# Reshaping an antibody against an archaeal HxlR-type protein

Our target was an archaeal HTH HxlR-type domain-containing protein.

Target sequence: MTIQPKNKERINDFSDLNKFFQNKHIILVFISRRNKDGYFFVVNDIVDEFELKLKYAQKLVKELECEKSIKKGIKIEKNRGYHVTYTLTETAKTELKNIARIIENSL

Starting antibody Fv, numbered sequentially along each chain: VH: QVQLQQPGAELVKPGASVKLSCKASGYTFTSYWMNWVKQRPGQGLEWIGNIWPGSGNTNYNERFKSKATLTVDTSSSTAYMQLSSLTSDDSAVYYCARGSFDDMKIDYWGQGTLVTVSA VL: EIVMTQAAPSVPVTPGESVSISCRSSKSLESDYVELLNYWFLQRPGQSPQLLIYRLSERHSGVPDRFSGSGSGTAFTLRISRVEAEDVGVYYCLQTLQLPFTFGAGTKLELK

Computed backbone of the complex, before any changes:
Amino acid sequence: MTIQPKNKERINDFSDLNKFFQNKHIILVFISRRNKDGYFFVVNDIVDEFELKLKYAQKLVKELECEKSIKKGIKIEKNRGYHVTYTLTETAKTELKNIARIIENSL
Amino acid sequence: QVQLQQPGAELVKPGASVKLSCKASGYTFTSYWMNWVKQRPGQGLEWIGNIWPGSGNTNYNERFKSKATLTVDTSSSTAYMQLSSLTSDDSAVYYCARGSFDDMKIDYWGQGTLVTVSA
Amino acid sequence: EIVMTQAAPSVPVTPGESVSISCRSSKSLESDYVELLNYWFLQRPGQSPQLLIYRLSERHSGVPDRFSGSGSGTAFTLRISRVEAEDVGVYYCLQTLQLPFTFGAGTKLELK
């Protein structure tokens, strides 16, 4: 299943990732961008940003949590309820930075 | 060294507005939450809200949503809180305080601005 | 909204002795996979608050090891061994598990 952003203006960023990375890793980068910009990430943000069904988004988030790439964070009130948010673990941040360095050094 | 500088006092009239400032130095301003906290004389601490300076994203305590407006000027590393329609209940010390993104480790505080609302 | 309750408004202590300050939350601060999000601050007379303990039991940089935090689920304790004159002030607990963040009402530490 190929993940595609709903906003065509950003299609190049995530389309490039689609060429090389699995869907869960694309979602990890999306979570990282949300976190960097000071936005709490909830699973529904995936549905709002991408053409994905909620169940599949939940599966990807569970996989990332089980791998310890993300962790639960501060709960926020959204749509008349409190939702669990997620942030990248320090391990995942380090791994992503290292991967970026490896790729850059190989060009 | 991290510093958050606030003016010491503001005297304002009921019904007016005031804009409180918090100038940050010694760290990357756009990479930490700026929290605002109220303390009435002889009373405890109330969290008003926070802002992420890198994006302008805000979170407000519902009790303050119609009272406070949080903004930043990243070029001067300064956070602002505007308090509107002031009443005597708004007389308090207002602190700015830096917080980490993930868990809100609030590790550095300004000295506070005493706002006095008096006719 | 999570209510943080510090039942004791003040605690007298003899210098050199140990004291415990209690805080309770109306909801468990335990996340499924993360540490308890309870924090302790000290506000000395005429000063702004300062961080003592973060994430239940971690001491902030420069905080003496005579300060320690502990607790579970909804019950939290700040322990101060060998209390000194500079420890006088008001101690606040905080939760950051969910918005809005909420403080306890404070417990004033007084020397006898």

All the structures and binding effects here were predicted rather than measured, so they may be mistaken.

## 1. Heavy 55 and light 33

We began with heavy Ser55→Thr + light Tyr33→Trp, and predicted affinity hardly moved. Threonine, which also carries a hydroxyl, kept serine's hydrogen bond to the backbone of target Asp37. Tryptophan lay against target Lys72 and Gly73, where tyrosine had only grazed Lys72. That extra contact brought no evident benefit, and the starting design remained the incumbent.

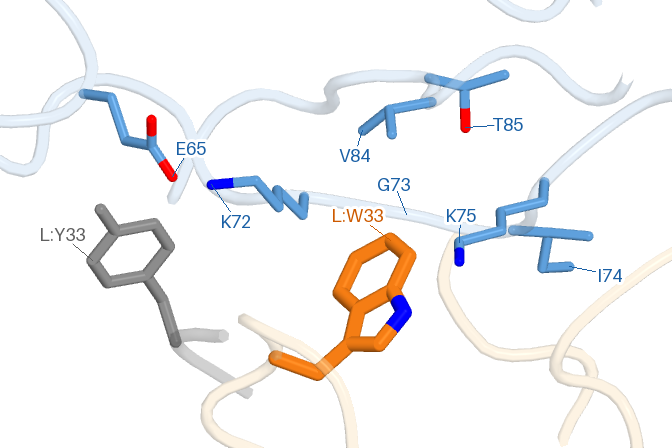
Light Tyr33→Trp, with the old side chain in gray, the new in orange, and target residues including Lys72 and Gly73 in blue. The close-ups each come from a single predicted structure, whose polar contacts are dashed; the discussion ignores those that don't recur across predictions.

## 2. Heavy 102 and light 33

Heavy Asp102→Asn + light Tyr33→Leu left the modelled interaction about as strong as before. The neutral asparagine traded a salt bridge with target Lys71 for packing and a hydrogen bond with target Thr87, while leucine settled against target Lys72. Perhaps the gains and losses cancelled. Neither change was kept.

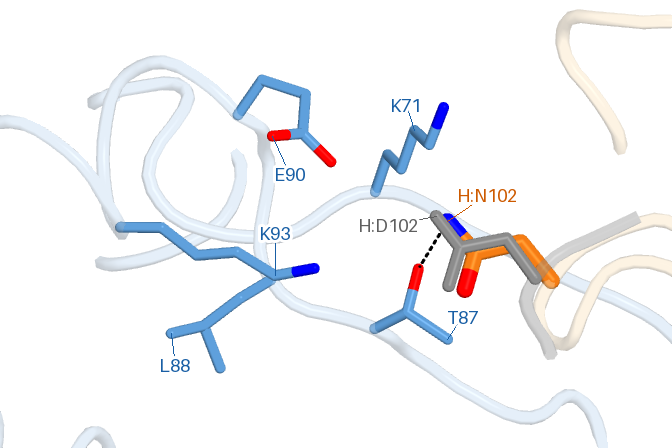
Heavy Asp102→Asn near target Lys71, Thr87 and Glu90.

## 3. Light 33 and 99

With light Tyr33→Phe + light Leu99→Gly, predicted affinity fell sharply, and no reliable pose emerged. The tyrosine had contributed little contact, but the leucine had touched target Ile76 and hydrogen-bonded through its backbone to target Lys75 and Tyr82. Glycine may have both removed packing and loosened that backbone.

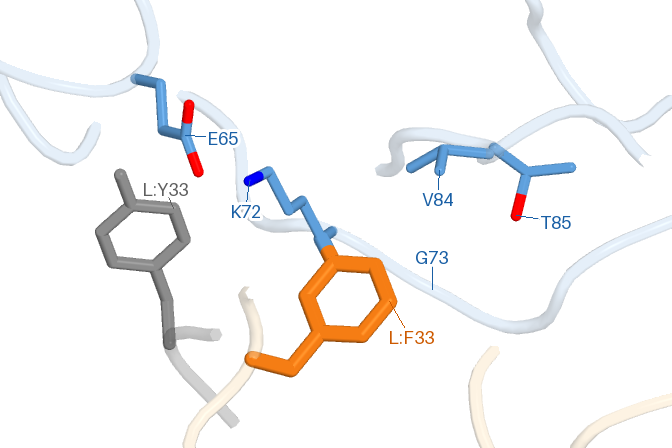
Light Tyr33→Phe near target Lys72, Gly73 and Val84.

## 4. Heavy 33 and light 97

Heavy Trp33→Val + light Leu97→Phe was predicted to impair binding severely. The antibody could not be placed with confidence, so our only clues were the old contacts. Tryptophan had covered target Gly38 and Phe40, probably beyond valine's reach. Leucine had made a backbone hydrogen bond with target Lys75, which might also have suffered.

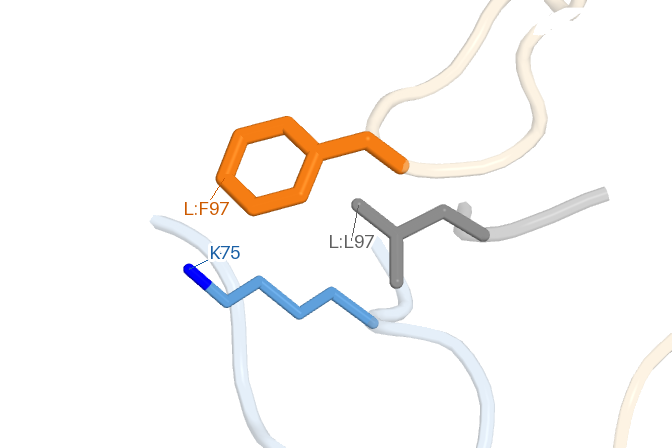
Light Leu97→Phe beside target Lys75.

## 5. Heavy 33, light 32 and 99

Next came heavy Trp33→Met + light Asp32→Glu + light Leu99→Glu, and the modelled interaction got much weaker, leaving the pose uncertain. Light 32 kept the charge that had paired with target Lys72. Likelier culprits were the loss of a ring against target Phe40 and the arrival of a charge where leucine had met the hydrophobic target Ile76.

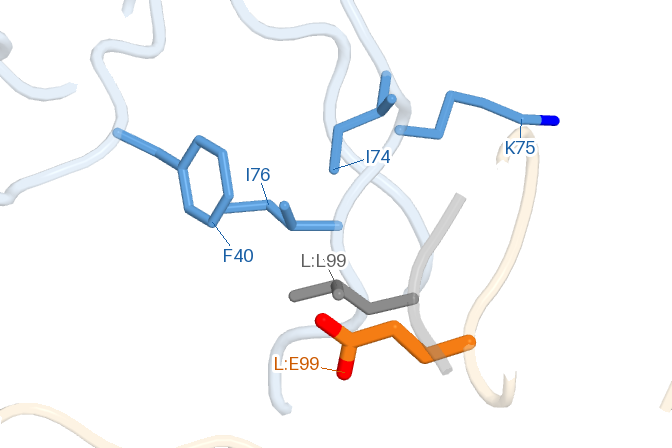
Light Leu99→Glu among target Phe40, Ile74, Lys75 and Ile76.

## 6. Heavy 55 and 59

For heavy Ser55→Tyr + heavy Asn59→Leu, predicted affinity decreased. The small serine had hydrogen-bonded to the backbone of target Asp37, whereas the asparagine had only brushed target Phe40. Tyrosine may have been too bulky for serine's role, though without a trustworthy pose that remained a guess.

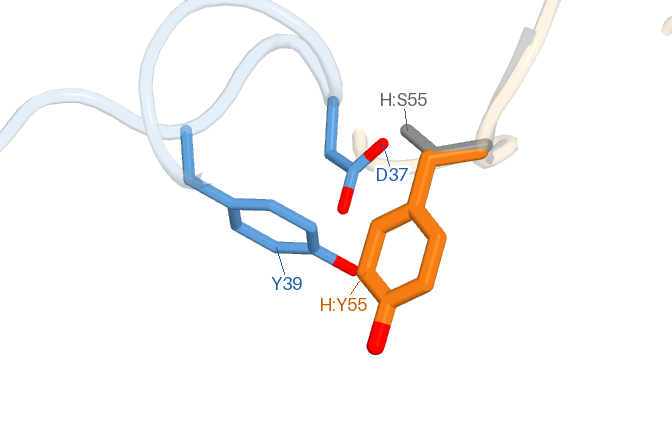
Heavy Ser55→Tyr, laid onto the earlier design's pose, near target Asp37 and Tyr39.

## 7. Heavy 59 and light 32

Heavy Asn59→Tyr + light Asp32→Trp left predicted affinity essentially level. Tyrosine now rested on target Phe40 and hydrogen-bonded to its backbone, and light Leu99 reached that residue too. Tryptophan touched target Lys72 and Val84 but gave up aspartate's salt bridge to Lys72, possibly offsetting the gains. The starting design was still the incumbent.

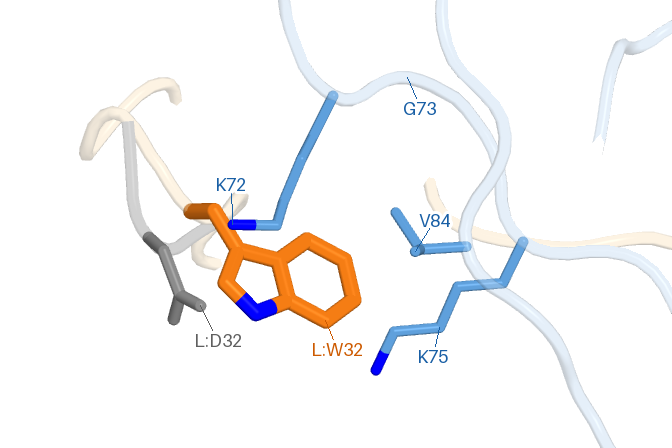
Light Asp32→Trp near target Lys72, Lys75 and Val84.

## 8. Heavy 52 and light 98

Under heavy Trp52→Lys + light Gln98→Trp, the modelled interaction got far weaker, with no dependable pose. The original tryptophan had lain over target Asp37 and Gly38 and hydrogen-bonded to the backbone of target Lys36. A flexible lysine probably could not replace that flat surface. The new tryptophan might also have crowded glutamine's place against target Lys75 and Tyr82.

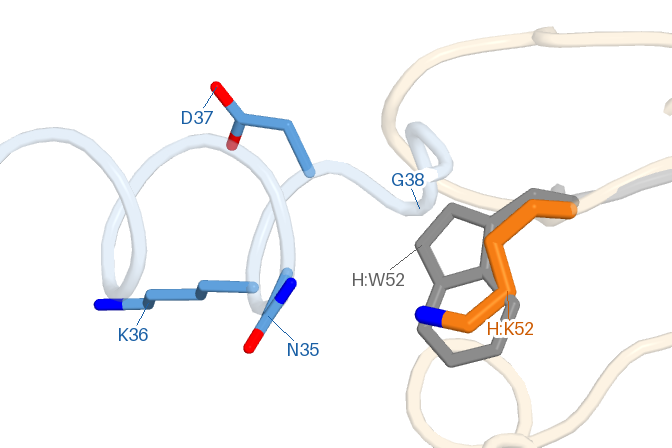
Heavy Trp52→Lys beside target Lys36, Asp37 and Gly38.

## 9. Light 31 and 37

Light Ser31→Ala + light Leu37→Phe was predicted to improve binding, and this candidate became the incumbent. Neither old residue had touched the target consistently. Alanine only skimmed target Lys75, but phenylalanine reached target Gly73 and Ile74, suggesting that its ring filled unused space along that strand.

Elsewhere, heavy Phe101 gained contact with target Tyr39 and Phe40, and heavy Asp102 met target Thr87 and escaped the like charge of target Glu90. The improvement came despite losing light Asp32's salt bridge to target Lys72 and light Leu99's backbone bond to target Lys75.

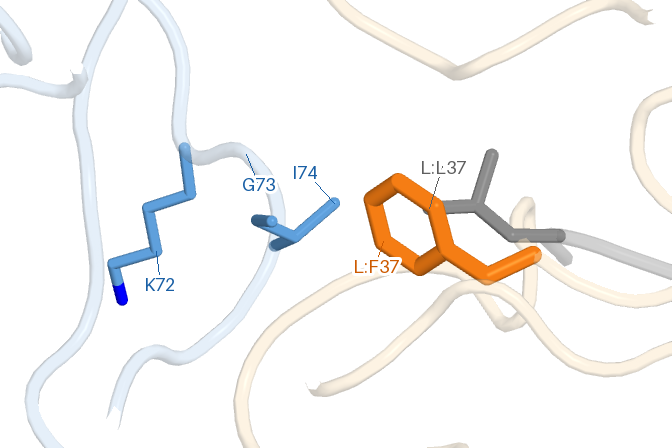
Light Leu37→Phe beside target Lys72, Gly73 and Ile74.

## 10. Heavy 57, light 33 and 97

With heavy Asn57→Arg + light Tyr33→Leu + light Leu97→Asp, predicted affinity fell far below the incumbent's, and the pose was unresolved. In the incumbent, these residues had hydrogen-bonded to the target backbone at Gly38, Gly73 and Lys75, respectively. Leucine at light 33 had been tolerated in candidate 2, but the tyrosine had since become more engaged, so any of the three changes could have mattered.

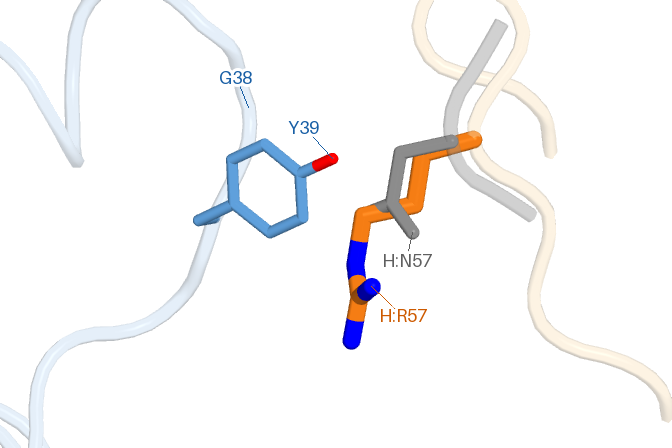
Heavy Asn57→Arg beside target Gly38 and Tyr39.

## 11. Heavy 102 and light 34

After heavy Asp102→Glu + light Val34→Gly, predicted affinity rose, and both changes were carried forward. Aspartate had formed a salt bridge with target Lys71. The longer glutamate lay against that lysine and bridged to target Lys93, although it approached the negative target Glu90.

Light 34 made no steady contact before or after, yet nearby light Glu30 gained a salt bridge to target Lys75, which light Tyr33 now also touched. Glycine may have let that loop rearrange, so neither change could claim sole credit.

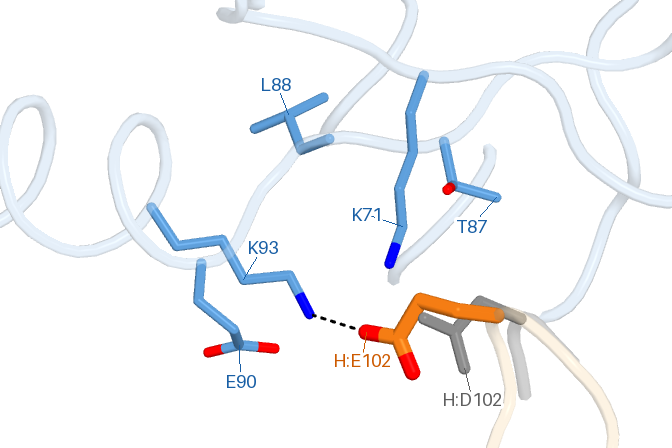
Heavy Asp102→Glu among target Lys71, Glu90 and Lys93.

## 12. Heavy 102 and light 97

Heavy Glu102→Asn + light Leu97→Glu was predicted to impair binding and was not kept. Asparagine again hydrogen-bonded to target Thr87, but the bridge to target Lys93 disappeared. The new glutamate kept the backbone bond to target Lys75 and added a salt bridge there, while light Tyr33 lost its hold on target Gly73. Apparently the new charge pair could not repay those losses.

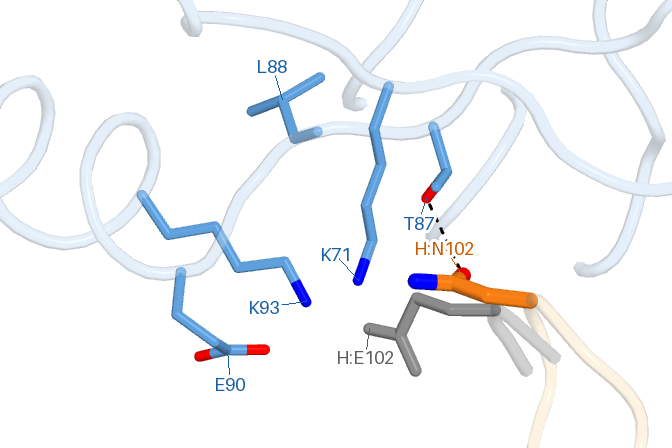
Heavy Glu102→Asn near target Lys71, Thr87 and Lys93.

## 13. Light 30, 37 and 99

Light Glu30→Tyr + light Phe37→Ile + light Leu99→Trp made the modelled interaction much weaker, and no convincing complex formed. This candidate removed both the charge paired with target Lys75 and the ring over target Gly73 and Ile74. It also put a bulky side chain where leucine had touched Ile74. Each was a plausible cause.

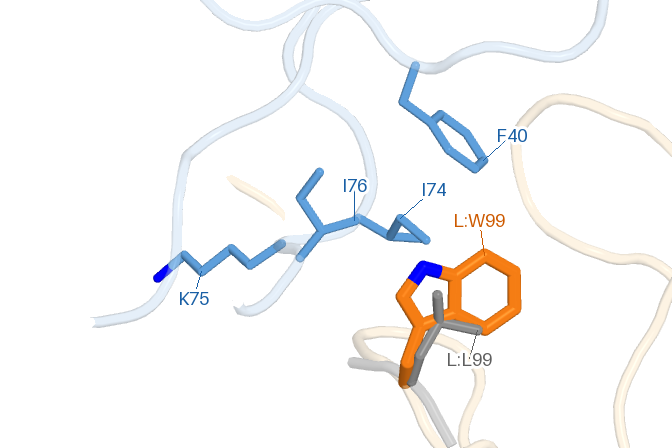
Light Leu99→Trp among target Phe40, Ile74, Lys75 and Ile76.

## 14. Heavy 33, light 97 and 99

With heavy Trp33→Phe + light Leu97→Tyr + light Leu99→Met, predicted affinity increased, giving us a new incumbent. Phenylalanine let go of target Gly38 but kept a ring against target Phe40. Tyrosine preserved the backbone bond to target Lys75 and added packing and another hydrogen bond there.

Methionine traded contact with target Ile74 for Phe40 and restored its position's backbone bond to target Lys75, perhaps helped by its flexibility. Together these gains seemingly outweighed the costs around that lysine, which lost contact with light Glu30 and Tyr33 and now lay near the positive light Lys27.

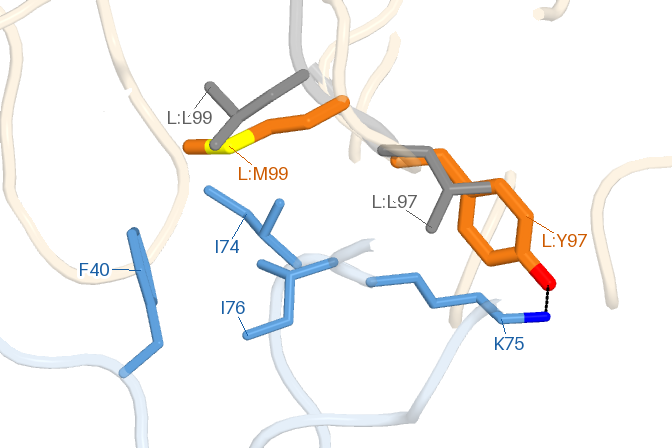
Light Leu99→Met and light Leu97→Tyr near target Phe40, Ile74 and Lys75.

## 15. Heavy 101 and light 98

Heavy Phe101→Glu + light Gln98→Asn was predicted to impair binding greatly and gave no credible pose. Phenylalanine had nestled among target Asn35, Gly38, Tyr39, Phe40 and Thr87, where burying a charge would probably be costly. Shortening the glutamine may also have disturbed its contacts with target Lys75 and Tyr82.

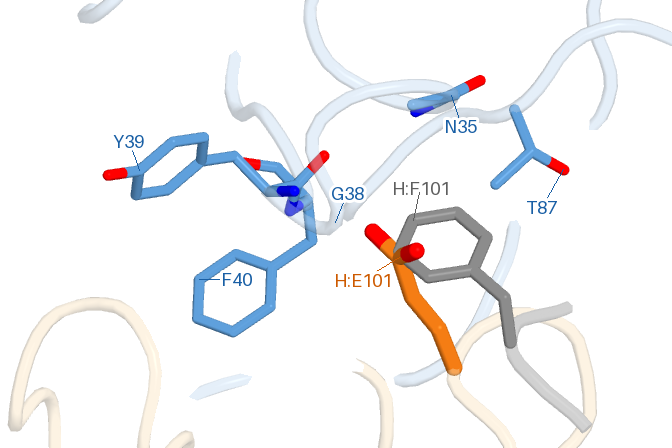
Heavy Phe101→Glu among target Asn35, Gly38, Tyr39, Phe40 and Thr87.

## 16. Heavy 55 and 59

For heavy Ser55→Ala + heavy Asn59→Tyr, predicted affinity fell, and the incumbent stayed. Alanine still touched target Tyr39 but lost serine's packing and hydrogen bond with target Asp37. Tyrosine leaned on target Phe40, this time without a hydrogen bond. Since candidate 7 had tolerated that tyrosine, the missing serine hydroxyl was the likelier cause.

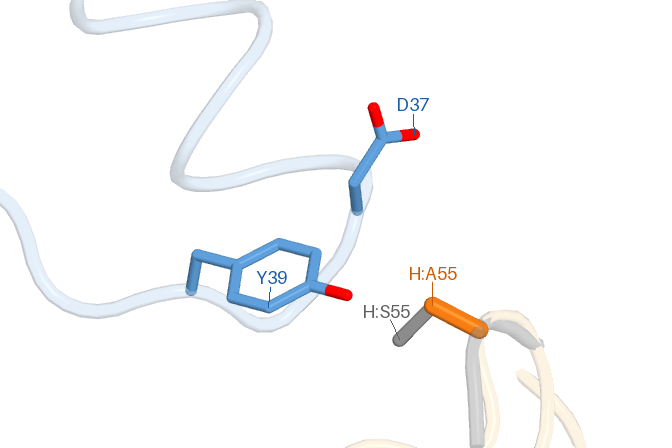
Heavy Ser55→Ala beside target Asp37 and Tyr39.

## What the predictions favored

The best design was candidate 14, with predicted affinity far above the start and a moderately confident modelled interface. It carried heavy Trp33→Phe + heavy Asp102→Glu + light Ser31→Ala + light Val34→Gly + light Leu37→Phe + light Leu97→Tyr + light Leu99→Met.

Final sequence: VH: QVQLQQPGAELVKPGASVKLSCKASGYTFTSYFMNWVKQRPGQGLEWIGNIWPGSGNTNYNERFKSKATLTVDTSSSTAYMQLSSLTSDDSAVYYCARGSFEDMKIDYWGQGTLVTVSA VL: EIVMTQAAPSVPVTPGESVSISCRSSKSLEADYGELFNYWFLQRPGQSPQLLIYRLSERHSGVPDRFSGSGSGTAFTLRISRVEAEDVGVYYCLQTYQMPFTFGAGTKLELK

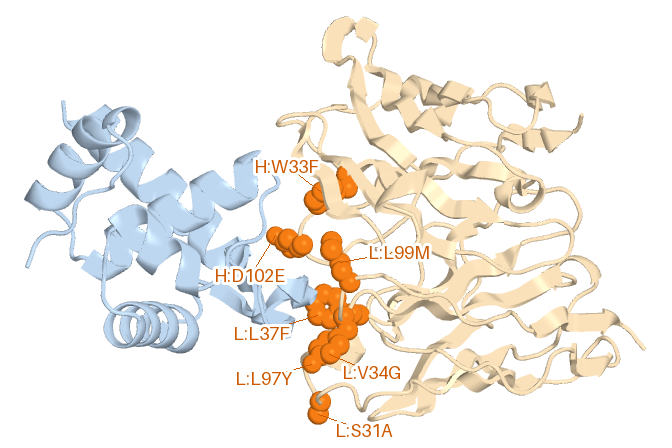
The whole final complex, with the target in pale blue, the binder in pale orange, and side chains differing from the start as orange spheres.

So what did this target want? Because changes always came in groups, the preferences at single positions were inferences. Around the target's Gly38–Phe40 loop, the predictions favored aromatic rings at heavy 33, 52 and 101. Beside them, a small hydroxyl-bearing residue at heavy 55 and asparagine at heavy 57 held the target backbone.

Along the target's Gly73–Lys75 stretch, they favored phenylalanine at light 37, tyrosine at light 97 and a medium-sized hydrophobic residue such as methionine at light 99, supported by light Tyr33 and Gln98. Between target Lys71 and Lys93, they favored glutamate at heavy 102, which bridged both in the final model.

The predictions went against candidates that stripped those key rings, put alanine or tyrosine at heavy 55, or placed glycine, glutamate or tryptophan at light 99. Extra contacts alone were not enough: predicted gains came when the aromatic packing and most of the bonds to the target backbone survived.